Target, pyridoxine 5'-phosphate synthase from Desulfobacterales: MAALTVLVDHVAALRETMQSPTPDPVAAALLSETAGADGVGAYLREDFRPVRERDVRLLRQTIHSRLVLYMASTSEMVGIALDIKPARVVLMPALRDNNIADFRFDTVSESKTIFETIDTLQSSGISVGVSITPDPDQVKIVHQMRANWVHVDAAKLRTATSAAMQTQELHKVTDTIKMAHRLRLHVAVGHGLDYRLIKLFAGLREIDEFSIGQSLIARAILVGMDQAVRDMVALIREI

Starting binder, a 74-residue minibinder: MNFFAMAAEIVRENFDSDYSFDDKEKFVNALLEALAALAEEMYKDGPSLSDEEKAERLEKYLAEQGYKNVTIEL

This is the structural model for those sequences.
């Protein structure tokens, strides 16, 4: 049965927009754990917004489950991660925005830097995942970099405008998940998933974890955090 | 301010009981996207926005997503 990691980034964004101490991402994390979440995730951007470094430190000190920290592979972020000691770091593809669609071994400098980041973090007892768009060949590169996890970005399932496009994207995601499983990588799937799209993964036992954020918070506004998390846990149990 | 209470109020004032749960859920997702867009605008410009200015920008973002008759009061 796949685990649920609840992403609290949107709670932090709402706090910052409202210029108020509430809603508190740490409080949302504790409520999520009580309702059955197996972990909590947050993206600490290089500009420290909307999630602040203080939020991540408080999460690490307060939650009882796994903390999954999403971050860039910079020396500053590595230093923060080594100090906080989350259960996992997920390296985000900030390099994609510069005509490099991912951080593969395609360039010697980039590959060496990412490999060294992974080695440093994993040698200190922090598991490392790499976030990729669906592509089985990219999984082979993540494996070659010796990461423990691959995080498959499912955003294109949400934005698909036809059943044919959705089916095509699901095939790419499925092939990517199965390649990762064959290479004995742990598999997480996230980004853009909701209470309907999660059902598309029925029968895919290769998935270790789902990461759900905005859609869970949206439902929580209507039915409360406890019910929103319990509903998602129930859906995942059916997979 | 409690955001969950504010968002629930916005839903209550613009969507009556005749709207389906799915329609309300779609609207709340659009509202969260509008709030995220506003947060990024506020970070770039730096100046504090009044509640009225925030509401006007939220209404604009929501209209861009097809919600043209929504009134936001913060």
């Amino acid at each position: 049965m796949a685990a649920l990691t609840v992403l609290v980034d949107h709670v932090a964004a709402l706090r910052e927009t409202m210029q108020s101490p509430t809603p508190d991402p740490v409080a949302a994390a504790l409520l999520s754990e009580t309702a059955g979440a197996d972990g909590v995730g947050a993206y600490l951007r290089e500009d420290f917004r909307p999630v602040r470094e203080r939020d991540v430190r408080l999460l690490r000190q307060t939650i009882h489950s796994r903390l999954v920290l999403y971050m860039a592979s910079t020396s500053e972020m590595v230093g923060i991660a080594l100090d906080i000691k989350p259960a996992r770091v997920v390296l985000m593809p900030a390099l994609r925005d510069n005509n490099i669609a991912d951080f593969r071994f395609d360039t010697v400098s980039e590959s060496k830097t990412i490999f060294e980041t992974i080695d440093t973090l994993q040698s200190s007892g922090i598991s490392v995942g790499v976030s990729i768009t669906p592509d089985p060949d990219q999984v082979k590169i993540v494996h070659q970099m010796r990461a423990n996890w691959v995080h498959v970005d499912a955003a294109k399932l949400r934005t698909a405008t036809s059943a044919a496009m959705q089916t095509q994207e699901l095939h790419k995601v499925t092939d990517t998940i199965k390649m990762a499983h064959r290479l004995r990588l742990h598999v997480a799937v996230g980004h853009g998933l909701d209470y309907r799209l999660i059902k598309l993964f029925a029968g895919l036992r290769e998935i270790d974890e789902f990461s759900i954020g905005q859609s869970l918070i949206a439902r929580a506004i209507l039915v409360g955090m406890d019910q929103a998390v319990r509903d998602m846990v129930a859906l995942i149990r059916e997979i | 301010m409690n955001f969950f209470a504010m968002a629930a109020e916005i839903v209550r004032e613009n969507f009556d009981s005749d709207y389906s749960f799915d329609d309300k859920e779609k609207f709340v997702n659009a509202l969260l996207e509008a709030l995220a867009a506003l947060a990024e605008e506020m970070y770039k410009d730096g100046p504090s926005l009044s509640d009225e200015e925030k509401a006007e920008r939220l209404e604009k973002y929501l209209a861009e997503q097809g919600y043209k008759n929504v009134t936001i009061e913060l």

The site was mostly helical. It joined a hydrophobic stretch of the target (Ile217, Ala218, Ile221, Leu222) to the surface around Leu14, Thr17 and Met18, with several arginines at the edges. The binder lay against it mainly through its second helix, helped by its first helix and N-terminal loop. All structures and effects on binding described here were computed, not measured.

The first mutant combined Asn2→Ser, Phe21→Met and Asn29→Glu. Asn2 had no steady target contact, Phe21 rested on the target's Arg219, Leu222 and Val223, and Asn29 hydrogen-bonded to its Gln214. Computed binding went down. Glu29 gained a salt bridge to target Arg158, but Met21 only grazed Leu222 and Val223. Losing the ring's packing may have outweighed the new charge pair, though the substitutions were not tested separately.

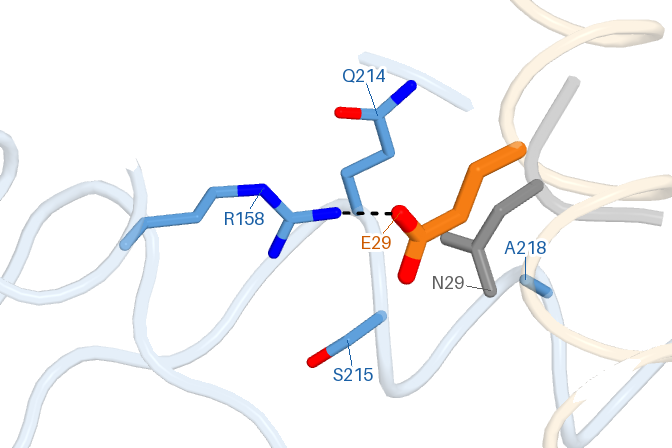
Asn29→Glu beside target Arg158, Gln214, Ser215 and Ala218, with the old side chain gray, the new one orange and target residues blue. These views use one predicted model apiece and draw its polar contacts as dashes; a bond that most other predictions lack is treated as absent in the text.

Val28→Ala trimmed a second-helix residue that touched the target's Ala218, Ile221 and Leu222. Computed binding rose sharply, and the mutant became the parent sequence. Ala28 touched only Ala218, but contacts appeared elsewhere: binder Phe4 with target Met225, Asn29 with Ala218, and Leu74 with Met18. The branched valine had probably propped the helix away from the surface, whereas a methyl group let the binder settle.

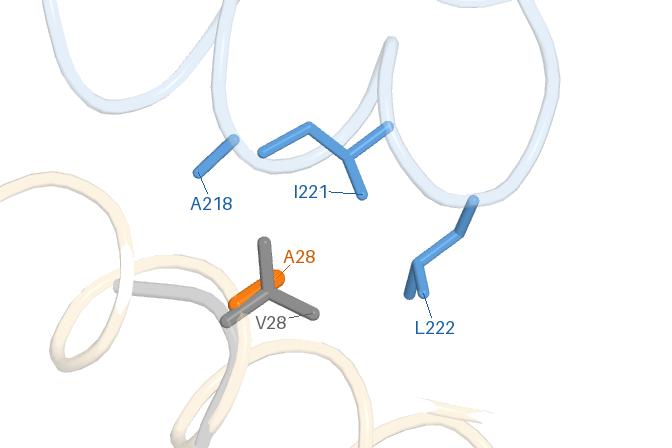
Val28→Ala near target Ala218, Ile221 and Leu222.

Leu32→Arg, Tyr43→Phe and Lys54→Met came next. Leu32 sat among the target's His10, Leu14, Gln214, Ile217 and Ala218, Tyr43 leaned on target Arg49, and Lys54 hydrogen-bonded to target Gln19 and the Thr17 backbone. The result was a large drop in computed binding. No reliable complex was predicted. A long, charged arginine would suit that largely hydrophobic pocket poorly, and methionine cannot replace lysine's hydrogen bonds, so either could have contributed.

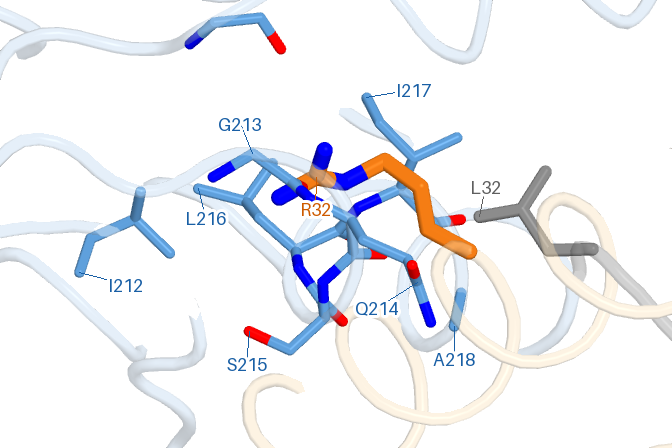
Leu32→Arg, laid onto the parent's pose, near target Gln214, Ile217 and Ala218.

Leu38→Gln put a polar amide on a second-helix position that lay against the target's Thr17. Computed binding went down steeply. Gln38 still met Thr17, while binder Leu74 lost target Met18. These small shifts explained little, although leucine may have supported the binder's own packing as well as covering the threonine.

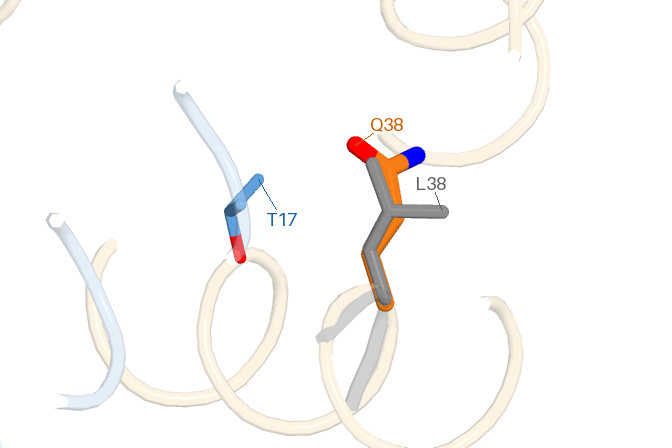
Leu38→Gln beside target Thr17.

Another mutant carried Met6→Glu, Val11→Glu and Phe21→Trp. In the parent, Met6 touched target Met18, the binder's Val11 touched target Leu222, and Phe21 covered target Arg219, Leu222 and Val223. Computed binding fell far, and the binder could not be placed with confidence. Carboxylates facing hydrophobic side chains were a plausible cause, but the larger tryptophan ring could also have interfered.

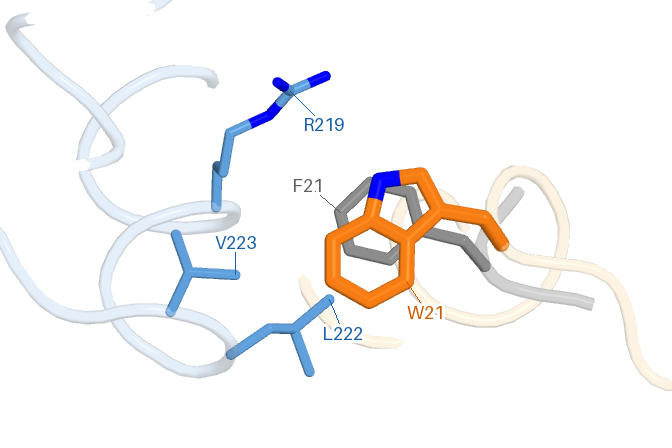
Phe21→Trp near target Arg219, Leu222 and Val223.

Phe4→Met was made with Ala8→Met and Ala36→His. Phe4 nestled among the target's Leu14, Pro23, Ile217, Ala220 and Met225, while Ala8 brushed target Ile221 and Ala36 brushed target His10 and Ala13. Together they lowered computed binding. Met4 reached only Ala220 and Ile221, Met8 picked up Leu222, and His36 hardly met Ala13. A flexible methionine probably filled the hollow less fully than the ring had, though its share of the loss was unknown.

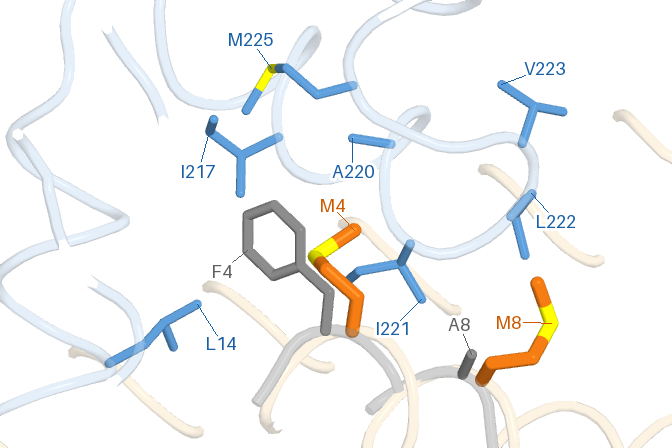
Phe4→Met and Ala8→Met near target Leu14, Ile217, Ala220, Ile221, Leu222 and Met225.

Phe3→Leu changed an N-terminal loop residue that rested on the target's Pro23. Computed binding went up, and the substitution joined the parent sequence. Leu3 kept Pro23 and also reached the target's Ala27 and Ala28, while binder Asn2 gained a hydrogen bond to the backbone of target Ala220. The more compact side chain seemed to fit this shallow surface better than a flat ring.

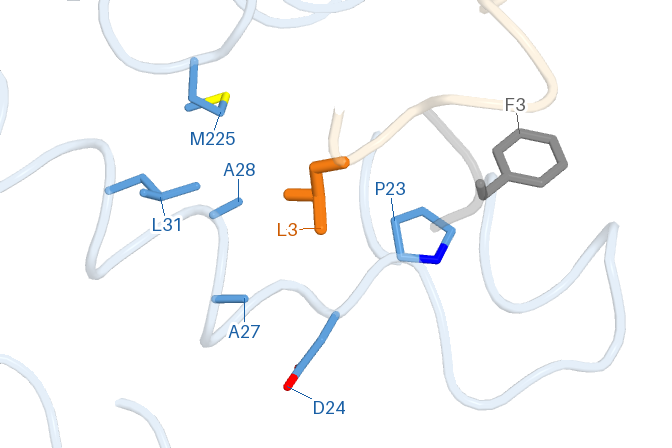
Phe3→Leu, with the old binder laid onto the new pose, near target Pro23, Ala27 and Ala28.

Leu32→Phe enlarged the residue then lodged among the target's His10, Gln214, Ile217, Ala218 and Ile221. This cut computed binding heavily. Phe32 kept those neighbors and added target Leu14, but at the N-terminus Asn2 lost its bond to target Ala220, and Leu3 traded target Pro23 for Leu31. The ring was probably too bulky for the pocket and shifted the binder, despite being hydrophobic.

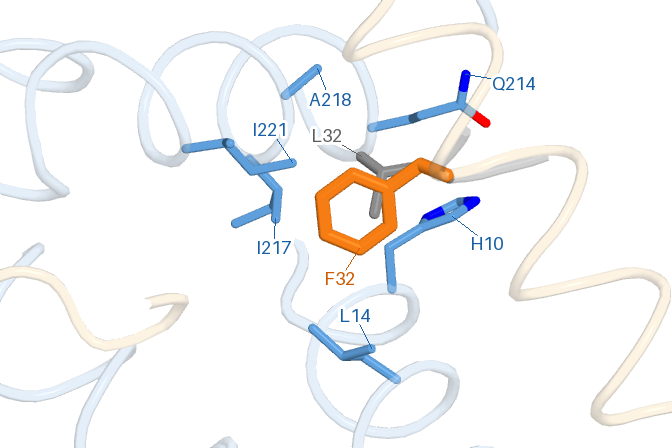
Leu32→Phe among target His10, Leu14, Gln214, Ile217, Ala218 and Ile221.

With Leu38→Phe, an aromatic ring replaced the leucine on the target's Thr17. Computed binding declined. Phe38 still touched Thr17 and binder Ala39 gained target Glu16 and Thr17, but Asn2 lost its hydrogen bonds to the target backbone and Leu3 exchanged target Ala28 for Met18. Since glutamine had also lowered the prediction, this position appeared to need leucine's shape as well as its nonpolar character.

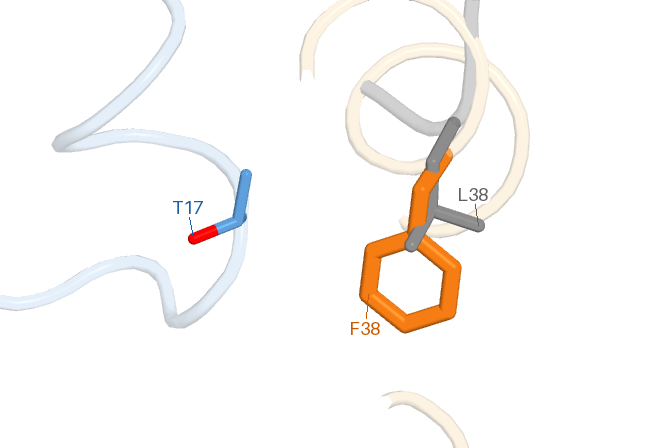
Leu38→Phe beside target Thr17.

Ala7→Leu lengthened a first-helix side chain facing the target's Ile221. Down went computed binding. Leu7 added target Leu14, and Leu3 gained target Leu14 and Met18, but Leu3 left target Ala28 and Asn2 again lost its bonds to the target backbone. The extra bulk likely pushed the N-terminal loop out of position.

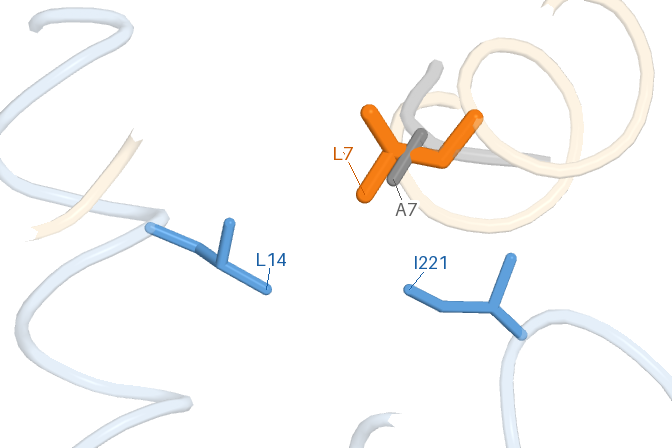
Ala7→Leu near target Leu14 and Ile221.

The next mutant held Ala28→Val, Tyr43→Arg and Leu74→Ile. The binder's Ala28 sat on target Ala218, Tyr43 on Arg49, and Leu74 on Met18. Computed binding was much lower. Val28 regained Ile221 and Leu222, Arg43 paired with target Asp47 but came close to the like-charged Arg45, and Ile74 made no steady contact. The N-terminal loop also lost contacts. Valine's return matched the earlier single substitution at position 28, though repulsion and the lost Met18 contact may have added to the cost.

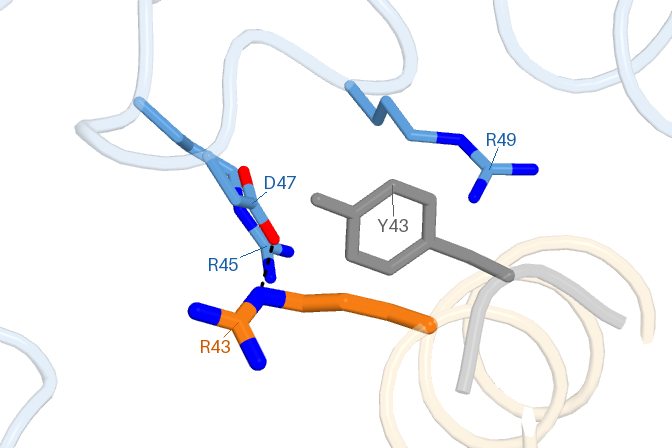
Tyr43→Arg near target Arg45, Asp47 and Arg49.

Lys26→Asp, Leu35→Phe and Ala39→Leu all fell in the second helix. Lys26 had no steady partner, Leu35 lay on the target's Leu14 and Thr17 with a backbone hydrogen bond to the latter, and Ala39 skimmed target Ala13, Glu16 and Thr17. Computed binding increased, and all three entered the parent sequence. Asp26 formed a salt bridge with target Arg196, Phe35 extended the old contacts to Met18, and Leu39 settled against Ala13, Glu16 and Pro50. Charge pairing and fuller coverage could each have helped, evidently enough to offset the loss of Asn2's hydrogen bonds.

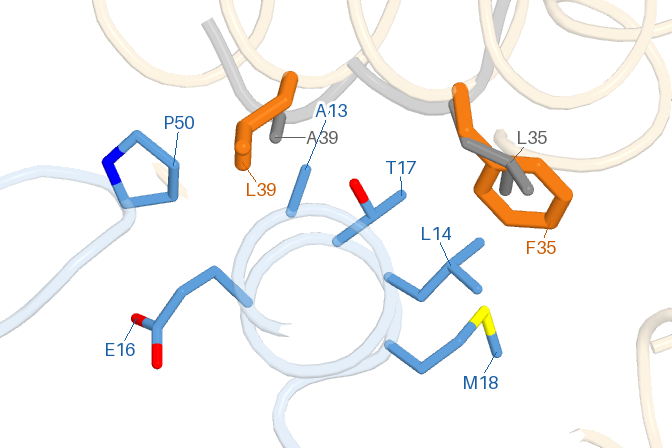
Leu35→Phe and Ala39→Leu near target Ala13, Leu14, Glu16, Thr17, Met18 and Pro50.

Ser48→Thr added a methyl group to a loop residue with no steady target contact. Computed binding stayed about level, and the parent was kept. Thr48 likewise stayed off the target, which probably explained the neutral result. Binder Asn2 regained a hydrogen bond to the backbone of target Ile221, without evident benefit.

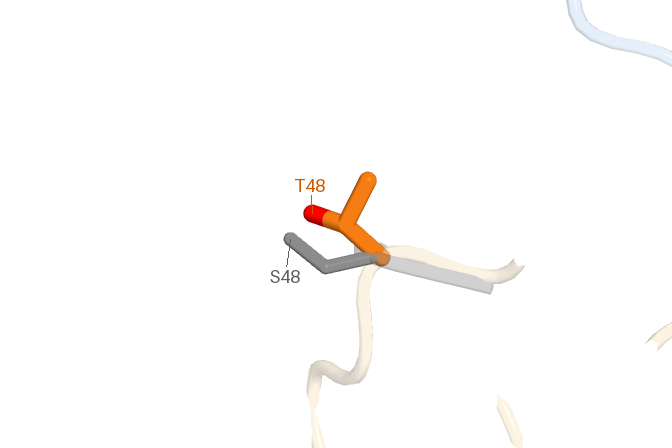
Ser48→Thr, with no target residue close enough to be drawn.

Ser17→Pro, Asp22→Glu and Asn29→Glu were tried together. Ser17 lay in a loop off the interface, Asp22 only grazed target Arg196, and Asn29 hydrogen-bonded to target Gln214 and touched Ala218. A large fall in computed binding followed. Pro17 and Glu22 engaged the target no more than their predecessors, while Glu29 again paired with target Arg158 and added Ser215. The contacts did not account for the loss. Proline may have strained the loop, or Glu29 may have competed with binder Glu33 for the same arginine.

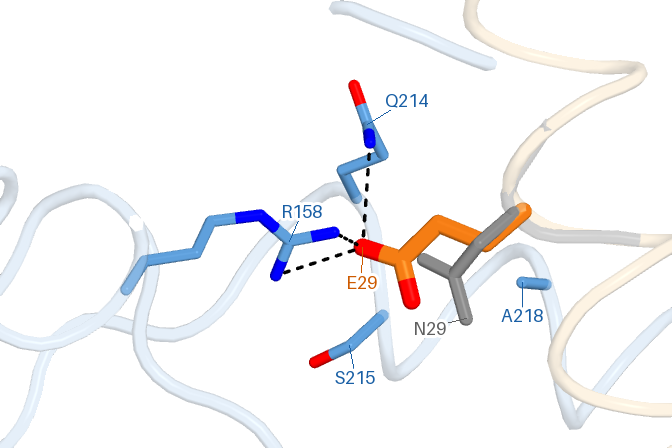
Asn29→Glu near target Arg158, Gln214, Ser215 and Ala218.

Asp51→Leu removed a charge from the third helix, at a position just within reach of the target's Met18. Computed binding went down. Leu51 made no more of that contact, leaving no clear explanation at the interface. Aspartate near the start of a helix often stabilizes it, so the cost may have lain within the binder.

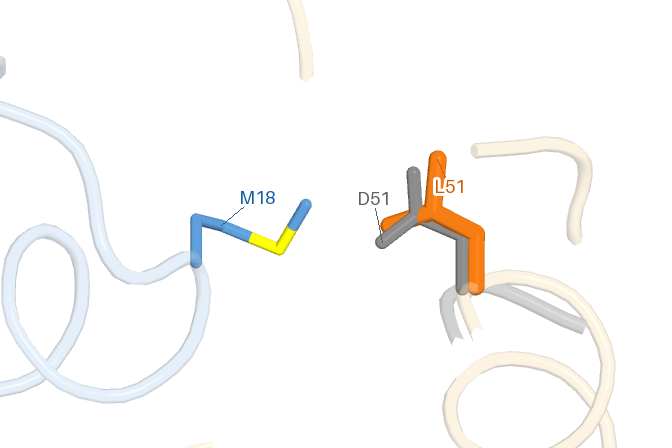
Asp51→Leu near target Met18.

Lys54→Asn shortened the third-helix residue that hydrogen-bonded to the target's Gln19 and Thr17 backbone. The mutant had lower computed binding. Asn54 held no steady contact, presumably being too short to span the gap. The N-terminal loop also rearranged, with Asn2 moving onto target Thr22 and Pro23 as Leu3 left target Pro23 and Ala28.

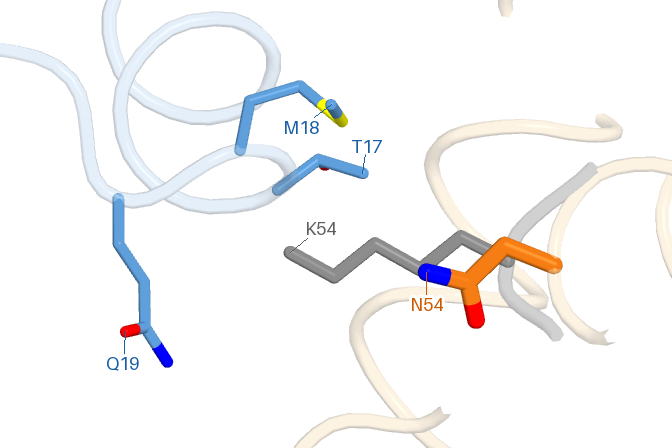
Lys54→Asn near target Thr17, Met18 and Gln19.

Ala7→Phe, Leu32→His and Tyr43→Asn changed residues that touched, respectively, target Ile221, the pocket around target Leu14 and Ile217, and target Arg49. Computed binding dropped a long way. No trustworthy pose emerged, so new contacts could not be read. Rings at positions 7 and 32 may have crowded spots where single enlargements had already been costly, and the loss of tyrosine could also have mattered.

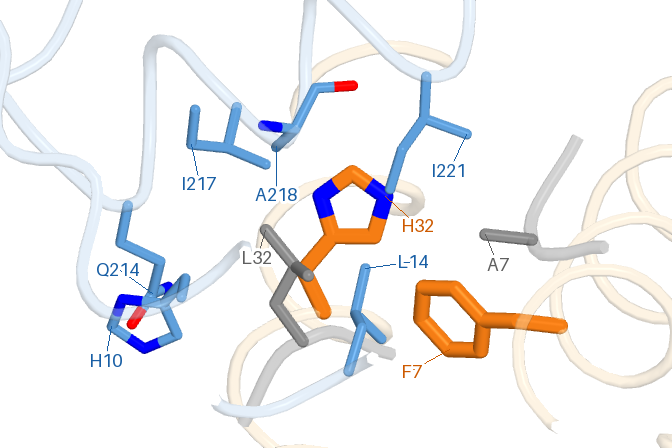
Leu32→His and Ala7→Phe, laid onto the parent's pose, near target His10, Leu14, Gln214, Ile217, Ala218 and Ile221.

The best design carried Phe3→Leu, Lys26→Asp, Val28→Ala, Leu35→Phe and Ala39→Leu. Its computed binding was far above that of the starting binder, and its interface was predicted with confidence.

Final binder: MNLFAMAAEIVRENFDSDYSFDDKEDFANALLEAFAALLEEMYKDGPSLSDEEKAERLEKYLAEQGYKNVTIEL

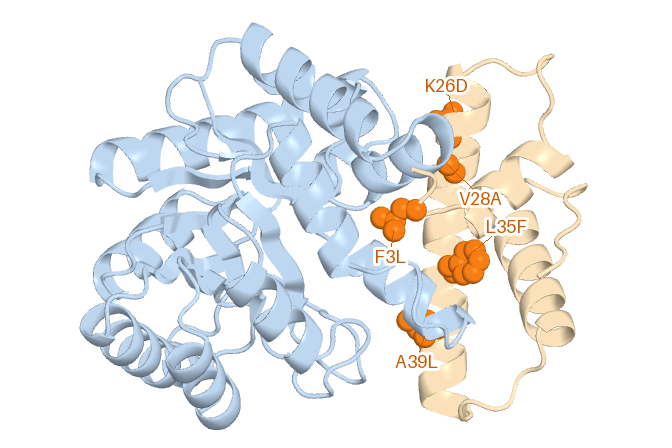
The whole final complex, with the target pale blue, the binder pale orange and side chains that differ from the start as orange spheres.

The predictions favored a closely fitted hydrophobic center, with small alanines at binder positions 7 and 28 facing target Ile221 and Ala218, and leucine at 32 in the pocket between them and target Leu14. Leucine was also preferred at 3, against target Pro23, and at 38, against Thr17. Phe4 and Phe21 made broad contacts, and Phe35 with Leu39 extended the coverage, although these were only tested in combinations.

Around the rim, the favored design paired Asp26, Glu25, Glu33 and Glu40 with the target's Arg196, Arg219, Arg158 and Arg45, respectively. It also kept Asn29 on target Gln214, Tyr43 on Arg49 and a long Lys54 reaching Gln19. The predictions argued against extra bulk at binder positions 7, 28, 32 and 38, a polar side chain at 38, a shorter one at 54 and leucine in place of Asp51. Less directly, they disfavored charges on the hydrophobic face. Added contacts alone did not ensure a predicted gain, and the largest gain came from making a side chain smaller.